# Editing an antibody against a DUF4326 protein

The target is a DUF4326 domain-containing protein from a marine sediment metagenome, possibly just one domain of it.

Target sequence: MEKVVNIGIVNGIRPYYDIYIGRGLYYPNARFSQSKWHNPFRVKKFGLKKALELYEKHIRNNVRLWNALHELKNKVLGCWCKPEPCHGDILIKLLKEKSEN

Starting antibody Fv, numbered sequentially along each chain: VH: EVQLVESGGGLVQPGGSLRLSCAASGYTSKIIGSNWVRQAPGKGLEWVGWIDTKTGEPTYAADFKRRFTFSLDTSKSTAYLQMNSLRAEDTAVYYCAKSFRDPEYGNNALDVWGQGTLVTVSS VL: DIQMTQSPSSLSASVGDRVTITCSASQDINENLNWYQQKPGKAPKVLIYFADDLESGVPSRFSGSGSGTDFTLTISSLQPEDFATYYCQQNLGFPKTFGQGTKVEIK

The predicted pose of the binder on its target:
């Protein structure tokens, strides 16, 4: 079952994840290359609702990303967002939609 | 709206210690990082480091790692910078600056700044 | 560490001029570049983040562009309140290094 987790260190340990879905970010002891699943629509710029709305359209309108959604099946998606709603939730929604058709 | 007030600056002798405070007020639940930036007289901005407000994990620029320590008191919405073994080149205005969460990007800009507190290290 | 190099270090301009400031990163930082404005005796404030996103309340005469290693801050028609020092900062990695600054002075 796919889910989104916050990968910030907790008690000295980074939570387990399969696929990073955020933008590029380098820490001294960790490197997160920019994911093709990153959200190009900043929550700070658009607000949460609008950013997620634009992100959904972005995934639907990009043939390569739409066709790659199956890669997320049964994966733990790593992000910085939880417990807040984020673009990872959109990915899970769209994966379920695609699987039902 | 978030407001920041630094305090604890002053005159200190070389080899001395000083603790700076950064008190945040307003809607602080969106803050994800407390940064320290300094500016020597007539010079540019220098990032000293930050502390993740959710985990308490500090990250320092290399030049400060041995002498400076960050900490948090989340009950008071206050970040601290402990400076030890101070030298003349540490003379600067010290700013605190807070980063707000961007759920997709982890950390963000230095979104809100305090007015700064002057540290003078002089024999 | 990612080094940030600003150019020019200073410039003189008249009200109404178009002003362009550049910033180069020592490695690819995607769009992870912020611009700050600092007036004398004041704390810096953010103008632009992620290369081209204007902060709320920043006048539209300010714009940012660039990706990868080369970035530009443009003021389309300089106003009296724009005489300040401008800093770029990379936000990809730690330490979050600043450029050396560009002082914009009245001619």
């Amino acid at each position: 079952m796919e889910k989104v987790v916050n990968i910030g260190i907790v008690n000295g340990i980074r939570p387990y994840y399969d696929i990073y879905i955020g933008r590029g970010l380098y820490y001294p002891n960790a490197r997160f290359s920019q994911s093709k699943w990153h959200n190009p629509f900043r929550v700070k710029k658009f607000g949460l609702k609008k950013a997620l709305e634009l992100y959904e359209k972005h995934i639907r309108n990009n043939v390569r990303l739409w066709n790659a959604l199956h890669e997320l099946k049964n994966k733990v998606l790593g992000c910085w967002c939880k417990p807040e709603p984020c673009h990872g939730d959109i990915l899970i929604k769209l994966l379920k939609e695609k699987s039902e058709n | 709206e978030v407001q920041l007030v630094e305090s604890g600056g002053g005159l200190v002798q070389p080899g001395g210690s000083l603790r700076l405070s950064c008190a945040a007020s307003g809607y602080t639940s969106k803050i994800i990082g407390s940064n320290w930036v300094r500016q020597a007289p007539g010079k540019g901005l220098e990032w000293v480091g930050w502390i993740d407000t959710k985990t308490g994990e500090p990250t320092y620029a290399a030049d400060f790692k041995r002498r400076f320590t960050f900490s948090l008191d989340t009950s008071k919405s206050t970040a601290y910078l402990q400076m030890n073994s101070l030298r003349a080149e540490d003379t600067a205005v010290y700013y605190c600056a807070k980063s707000f969460r961007d759920p997709e990007y982890g950390n963000n800009a230095l979104d809100v700044w305090g007015q700064g507190t002057l540290v003078t290290v002089s024999s | 560490d990612i080094q940030m190099t600003q150019s020019p270090s200073s410039l003189s301009a008249s009200v109404g001029d178009r002003v362009t400031i550049t910033c180069s990163a020592s490695q690819d930082i995607n769009e992870n570049l912020n611009w700050y404005q600092q007036k004398p005796g004041k704390a810096p404030k953010v103008l632009i983040y992620f290369a081209d996103d204007l902060e709320s309340g920043v006048p539209s005469r300010f714009s940012g562009s660039g990706s990868g290693t080369d970035f530009t801050l443009t003021i389309s028609s300089l106003q009296p309140e724009d005489f300040a020092t401008y800093y770029c900062q990379q936000n990809l990695g730690f330490p979050k290094t600043f450029g050396q600054g560009t002082k914009v002075e009245i001619k």

All structures and binding changes described here are computational predictions, not experimental observations.

## CDR-H3 and CDR-L1

What happens when the starting design takes heavy-chain Y105D and light-chain E31L?

Prediction: The pair is expected to reduce affinity, so the starting design remains the parent, the best design so far, on which each variant is built. Y105 rests against target R23, and E31 grazes target R23 and Q34. The variant cannot be placed reliably. Losing an aromatic ring or an acid beside the arginine could each be responsible.

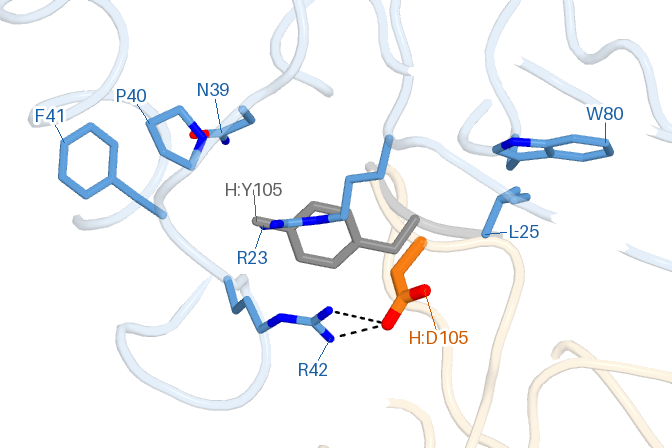
Heavy-chain Y105D near target R23 and R42, with the old side chain gray, the new one orange and target residues blue. The close-ups each come from a single predicted structure, whose polar contacts are dashed; the description keeps to bonds found in a majority of the models.

How does heavy-chain E104D with light-chain N30Y compare?

Prediction: Computed binding goes up sharply, and this variant becomes the parent. E104 hydrogen-bonds to target N39 and lies against H87; the shorter D104 instead meets target V43 and hydrogen-bonds to its backbone. N30 only brushes target Q34, whereas Y30 settles against both G24 and Q34. The ring plausibly covers surface that asparagine leaves open, but this comparison cannot divide the credit between the edits.

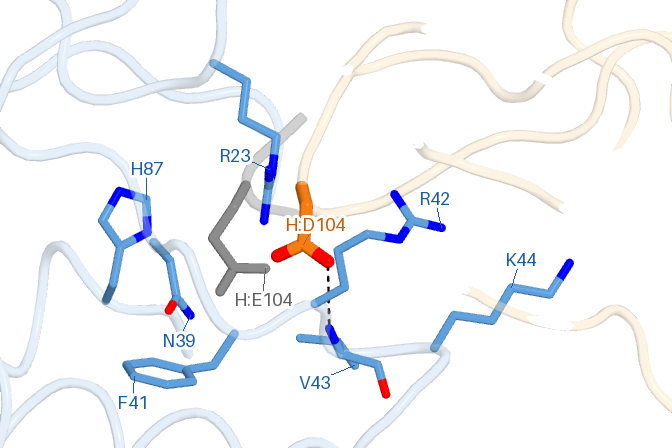
Heavy-chain E104D with target N39, V43 and H87.

What does light-chain Y30T do?

Prediction: The variant is expected to be a much weaker binder, and the parent keeps Y30. With threonine replacing the ring that lies on target G24 and Q34, no dependable binding arrangement emerges. A short, branched side chain probably cannot span that surface.

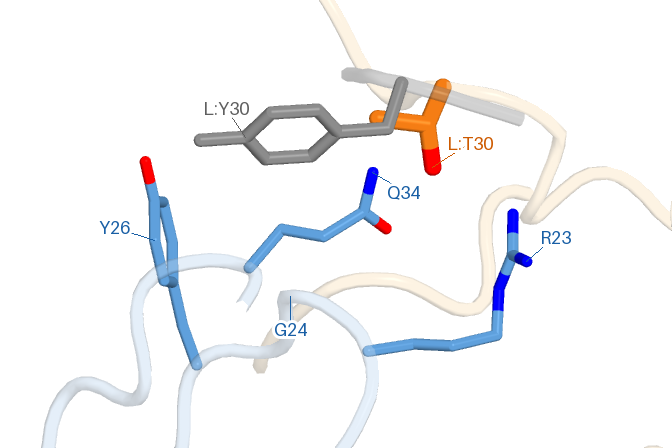
Light-chain Y30T with target G24, Y26 and Q34.

## The light-chain loops and heavy-chain position 104

What is the effect of light-chain G93F in CDR-L3?

Prediction: It is expected to hurt badly and is dropped. G93 makes only glancing contact with target Y26, and the model cannot confidently position the F93 variant. There may be no room for a ring, or the loop may need glycine's flexibility to present its neighbors L92 and F94 to the target.

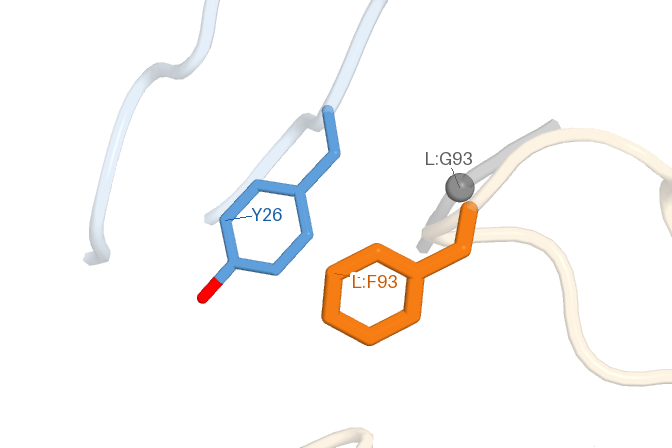
Light-chain G93F beside target Y26, with the variant laid onto the parent's pose.

How does light-chain Y30F fare?

Prediction: It comes out behind, so tyrosine stays. F30 still lies against target Q34 but loses G24, while light-chain D53 gains contact with target R42. Only the hydroxyl has been removed, which suggests that this polar tip helps seat the ring.

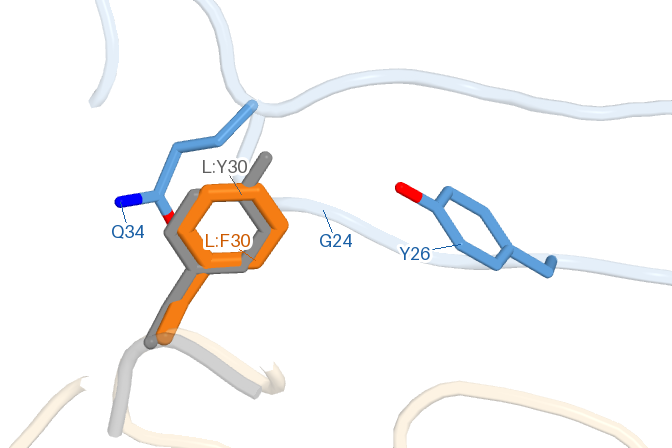
Light-chain Y30F with target G24, Y26 and Q34.

What follows from heavy-chain D104K together with light-chain Y30N?

Prediction: Computed binding drops steeply, and neither edit is kept. The parent's D104 hydrogen-bonds to the backbone of target V43, and its Y30 covers target G24 and Q34; the variant has no trustworthy placement. Lysine brings positive charge toward target R42 and K44, and asparagine removes the ring. Either could contribute.

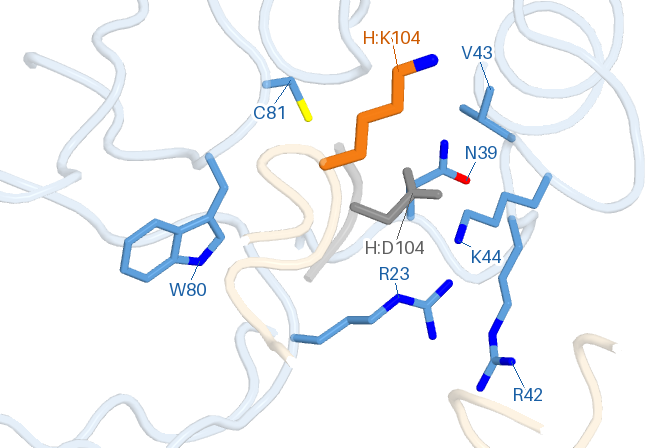
Heavy-chain D104K with target R42, V43 and K44.

What about light-chain F94L?

Prediction: The edit is expected to reduce affinity, and F94 is retained. Phenylalanine sits against target Y27 and P28. Leucine keeps P28 and makes a backbone-to-backbone hydrogen bond with target Y26, but no longer rests on Y27. Elsewhere, heavy-chain G106 gains a backbone hydrogen bond to target Y27, and light-chain D53 meets target R42. These additions apparently do not replace a flat aromatic face against tyrosine and proline rings.

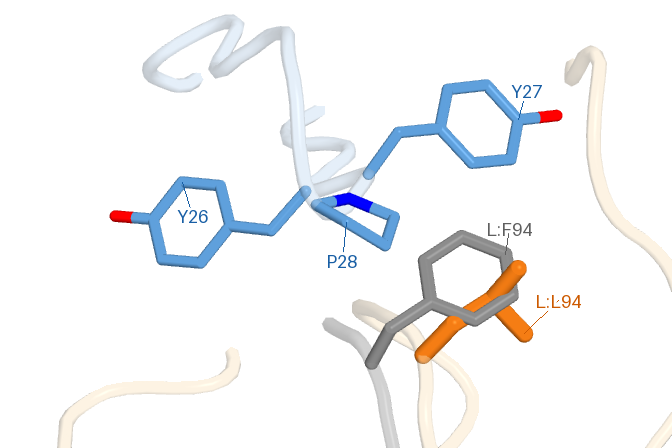
Light-chain F94L with target Y26, Y27 and P28.

Where does light-chain N32H land?

Prediction: It falls behind the parent and is set aside. N32 just skims target G24, while H32 hydrogen-bonds to that residue's backbone. However, light-chain Y49 loses its hydrogen bond to target K44. The larger side chain may shift the fit, so that a local gain costs a contact elsewhere.

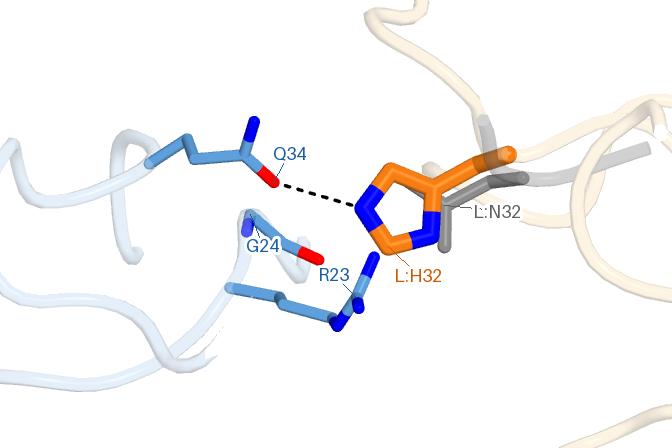
Light-chain N32H with target R23, G24 and Q34.

## Around target R42, V43 and K44

What does the light-chain framework edit Y49E do?

Prediction: It is expected to enhance affinity, and the parent carries E49 from here. Y49 leans on target K44 and hydrogen-bonds to it. E49 lies against target R42 and forms salt bridges with R42 and K44. Light-chain E31 also gains a salt bridge to target R23 and a hydrogen bond to Q34. An acid seems better matched to this basic patch than a neutral ring.

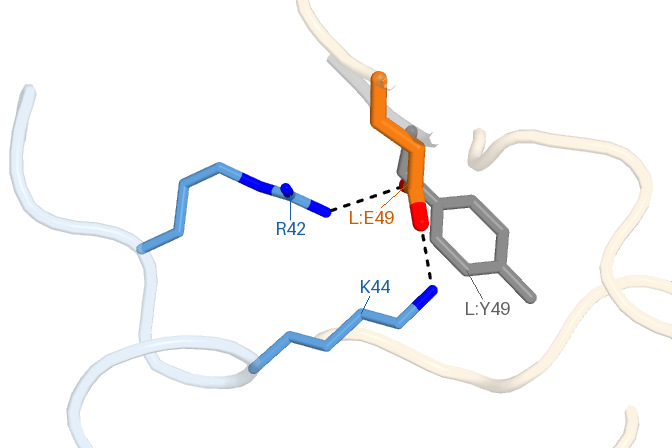
Light-chain Y49E with target R42 and K44.

How do heavy-chain P103D and light-chain E49Y fare together?

Prediction: The variant is expected to be a weaker binder, and the parent stands. P103 nestles against target C81, with a hydrogen bond between their backbones; D103 touches target V43 instead. Y49 keeps contact with target R42 but gives up the salt bridges. Heavy-chain Y105 also leaves target R42, and light-chain E31 loses its pairing with target R23. Undoing Y49E probably accounts for some of the loss, so the cost of replacing proline remains unclear.

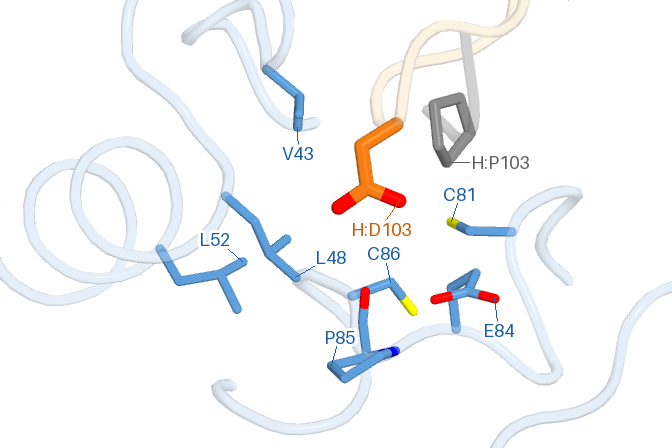
Heavy-chain P103D with target V43, C81 and E84.

What happens with heavy-chain D104I and light-chain Y30N?

Prediction: Computed binding goes down, and both edits are discarded. D104 touches target V43 in this parent; I104 touches both V43 and N39, and heavy-chain R101 gains a salt bridge to target E84. N30 still meets target Q34 but lacks Y30's contact with G24 and its hydrogen bond to the Q34 backbone. Given the other results at position 30, losing tyrosine is a likely cause, though isoleucine's own effect is not isolated.

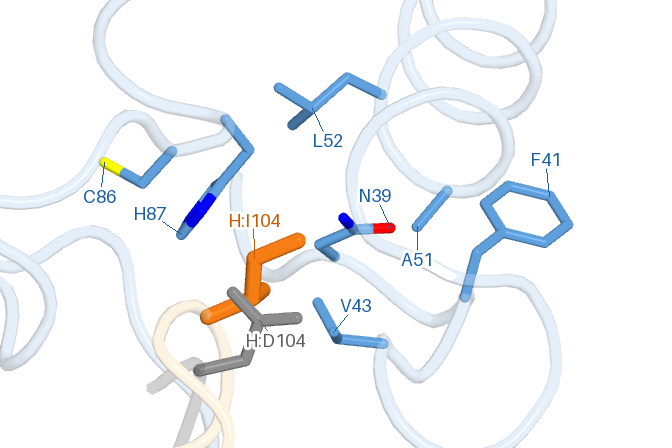
Heavy-chain D104I with target N39, V43 and H87.

## The light-chain side of the interface

What is the effect of light-chain F94E?

Prediction: It is expected to hurt, so phenylalanine stays. Where F94 lies firmly on target Y27 and P28, E94 only grazes Y26, Y27 and P28. A flexible, charged side chain seems poorly suited to these rings. Together with the leucine result, this points to a preference for an aromatic residue.

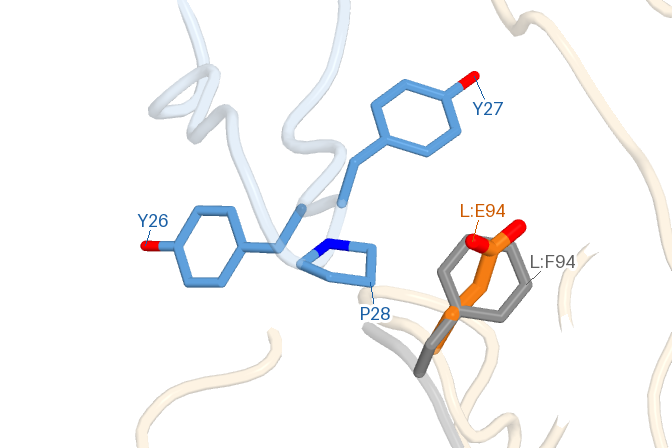
Light-chain F94E with target Y26, Y27 and P28.

How does light-chain Y30P compare with the parent?

Prediction: The variant is expected to bind more weakly and is not adopted. Y30 covers target G24 and Q34 and hydrogen-bonds to the Q34 backbone, while P30 holds no lasting contact with the target. Proline has neither tyrosine's reach nor its hydroxyl, and it may also constrain the loop.

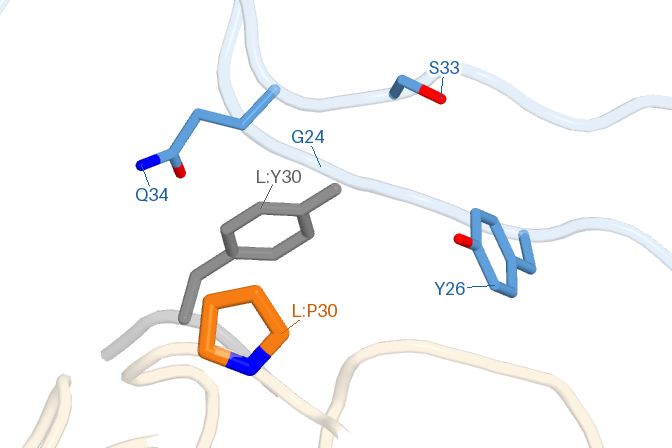
Light-chain Y30P with target G24, Y26 and Q34.

What does light-chain E55R do in CDR-L2?

Prediction: Computed binding is about the same, and the parent keeps E55. Its salt bridge with target K44 gives way to a positive charge close to that lysine, and light-chain E31 loses its salt bridge with target R23. Meanwhile, heavy-chain R101 gains a hydrogen bond to the target C81 backbone and a salt bridge with target E84. These changes may offset one another, so E55 appears dispensable despite its charge match.

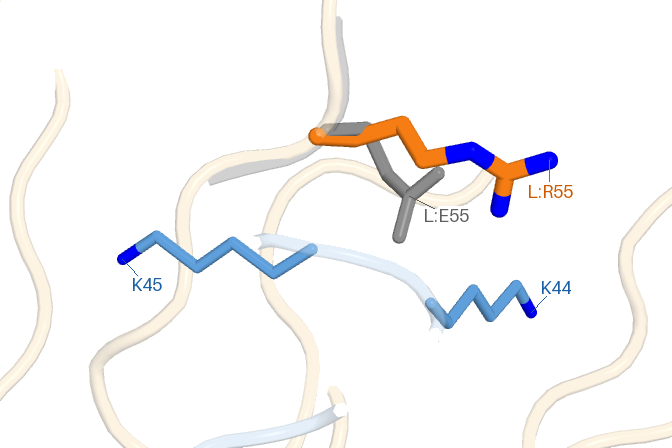
Light-chain E55R with target K44 and K45.

And light-chain N32D?

Prediction: It comes out roughly level with the parent, which stays as it is. Both residues make only faint contact with target G24. The new acid finds no partner, and light-chain E31 loses its salt bridge to target R23. Compared with histidine, aspartate may be tolerated because it preserves asparagine's size.

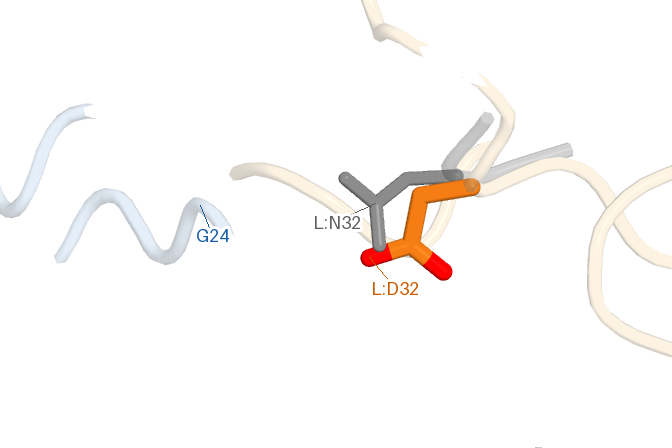
Light-chain N32D beside target G24.

## CDR-H3 and CDR-L3

What comes of heavy-chain N107D with light-chain L92K?

Prediction: The pair is expected to reduce affinity greatly and is dropped. N107 has no consistent target contact, whereas D107 makes a backbone hydrogen bond to target R23. K92 keeps leucine's contact and backbone hydrogen bond with target Y26 but loses G24. Light-chain N32 gains a hydrogen bond to target R23, while light-chain E31 loses one to target Q34. Putting lysine in a nonpolar contact near target R23 could be costly, but neither edit is tested alone.

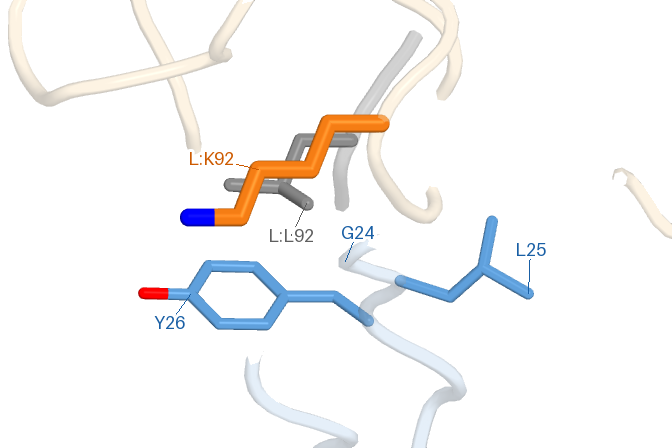
Light-chain L92K with target G24, L25 and Y26.

How does heavy-chain D102E fare?

Prediction: Computed binding goes down, so D102 remains. In this parent the aspartate only brushes target R42, V43 and K44. The longer glutamate lies against all of them and hydrogen-bonds to the backbones of V43 and K44. The contacts do not explain the outcome: more of them need not mean stronger predicted binding.

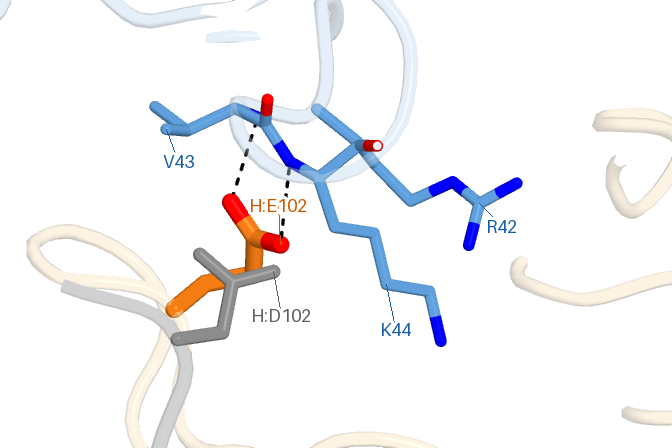
Heavy-chain D102E with target R42, V43 and K44.

What does heavy-chain D111E do?

Prediction: It is expected to help, and the edit is carried forward. Both acids form a salt bridge with target K44, and the variant loses a contact between light-chain D53 and target K45. The extra methylene may let the acid reach the lysine more comfortably, though the contacts alone do not show why it comes out ahead.

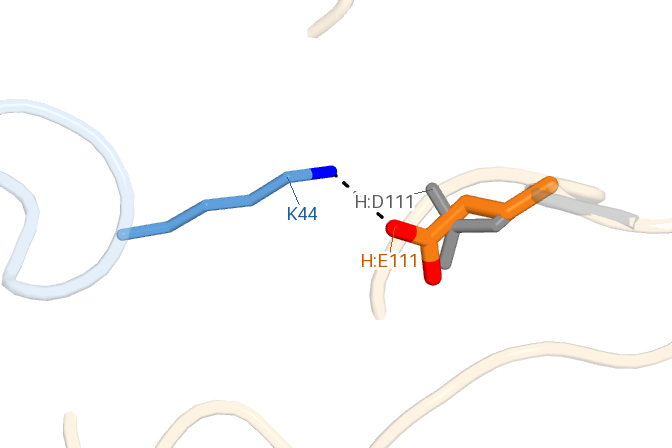
Heavy-chain D111E with target K44.

## The overall best design

The best design combines heavy-chain E104D/D111E with light-chain N30Y/Y49E. It comes out far ahead of the start in the prediction, and its interface is modelled with confidence.

Final sequence: VH: EVQLVESGGGLVQPGGSLRLSCAASGYTSKIIGSNWVRQAPGKGLEWVGWIDTKTGEPTYAADFKRRFTFSLDTSKSTAYLQMNSLRAEDTAVYYCAKSFRDPDYGNNALEVWGQGTLVTVSS VL: DIQMTQSPSSLSASVGDRVTITCSASQDIYENLNWYQQKPGKAPKVLIEFADDLESGVPSRFSGSGSGTDFTLTISSLQPEDFATYYCQQNLGFPKTFGQGTKVEIK

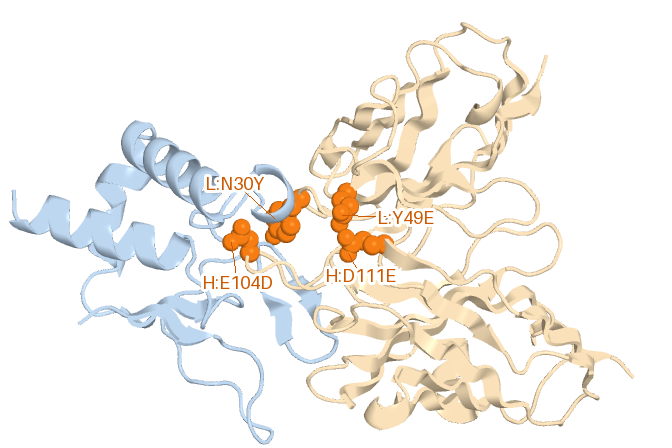
The whole final complex, with the target pale blue, the binder pale orange and side chains that differ from the start as orange spheres.

## What this target wants from a binder

The predictions favor acids facing the target's basic stretch of R42, K44 and K45. Light-chain E49 pairs with R42 and K44, and heavy-chain E111 with K44; each is supported by a single-edit variant. Heavy-chain D102 also pairs with target R42, and light-chain D53 with target R42 and K45. Length matters position by position, with glutamate preferred at heavy-chain 111 and aspartate at 102. Heavy-chain D104 meets the target V43 backbone, although its separate contribution is unknown.

Along target G24 to P28 and at Q34, the predictions favor aromatic and nonpolar side chains. Light-chain 30 does best as tyrosine, whose ring covers target G24 and Q34 and which hydrogen-bonds to Y26 and the Q34 backbone. Light-chain 94 does best as phenylalanine against target Y27 and P28. Light-chain L92 lines target G24 to Y26, while heavy-chain Y105 and light-chain F50 rest against target R23 and R42; these three are not tested individually.

The predictions disfavor replacing light-chain Y30 or F94, and adding bulk at light-chain G93 or N32. Lysine at heavy-chain 104 or light-chain 92 also calls for caution, though each appears only in a paired edit. Light-chain E55R and N32D are tolerated, but neither brings a predicted gain.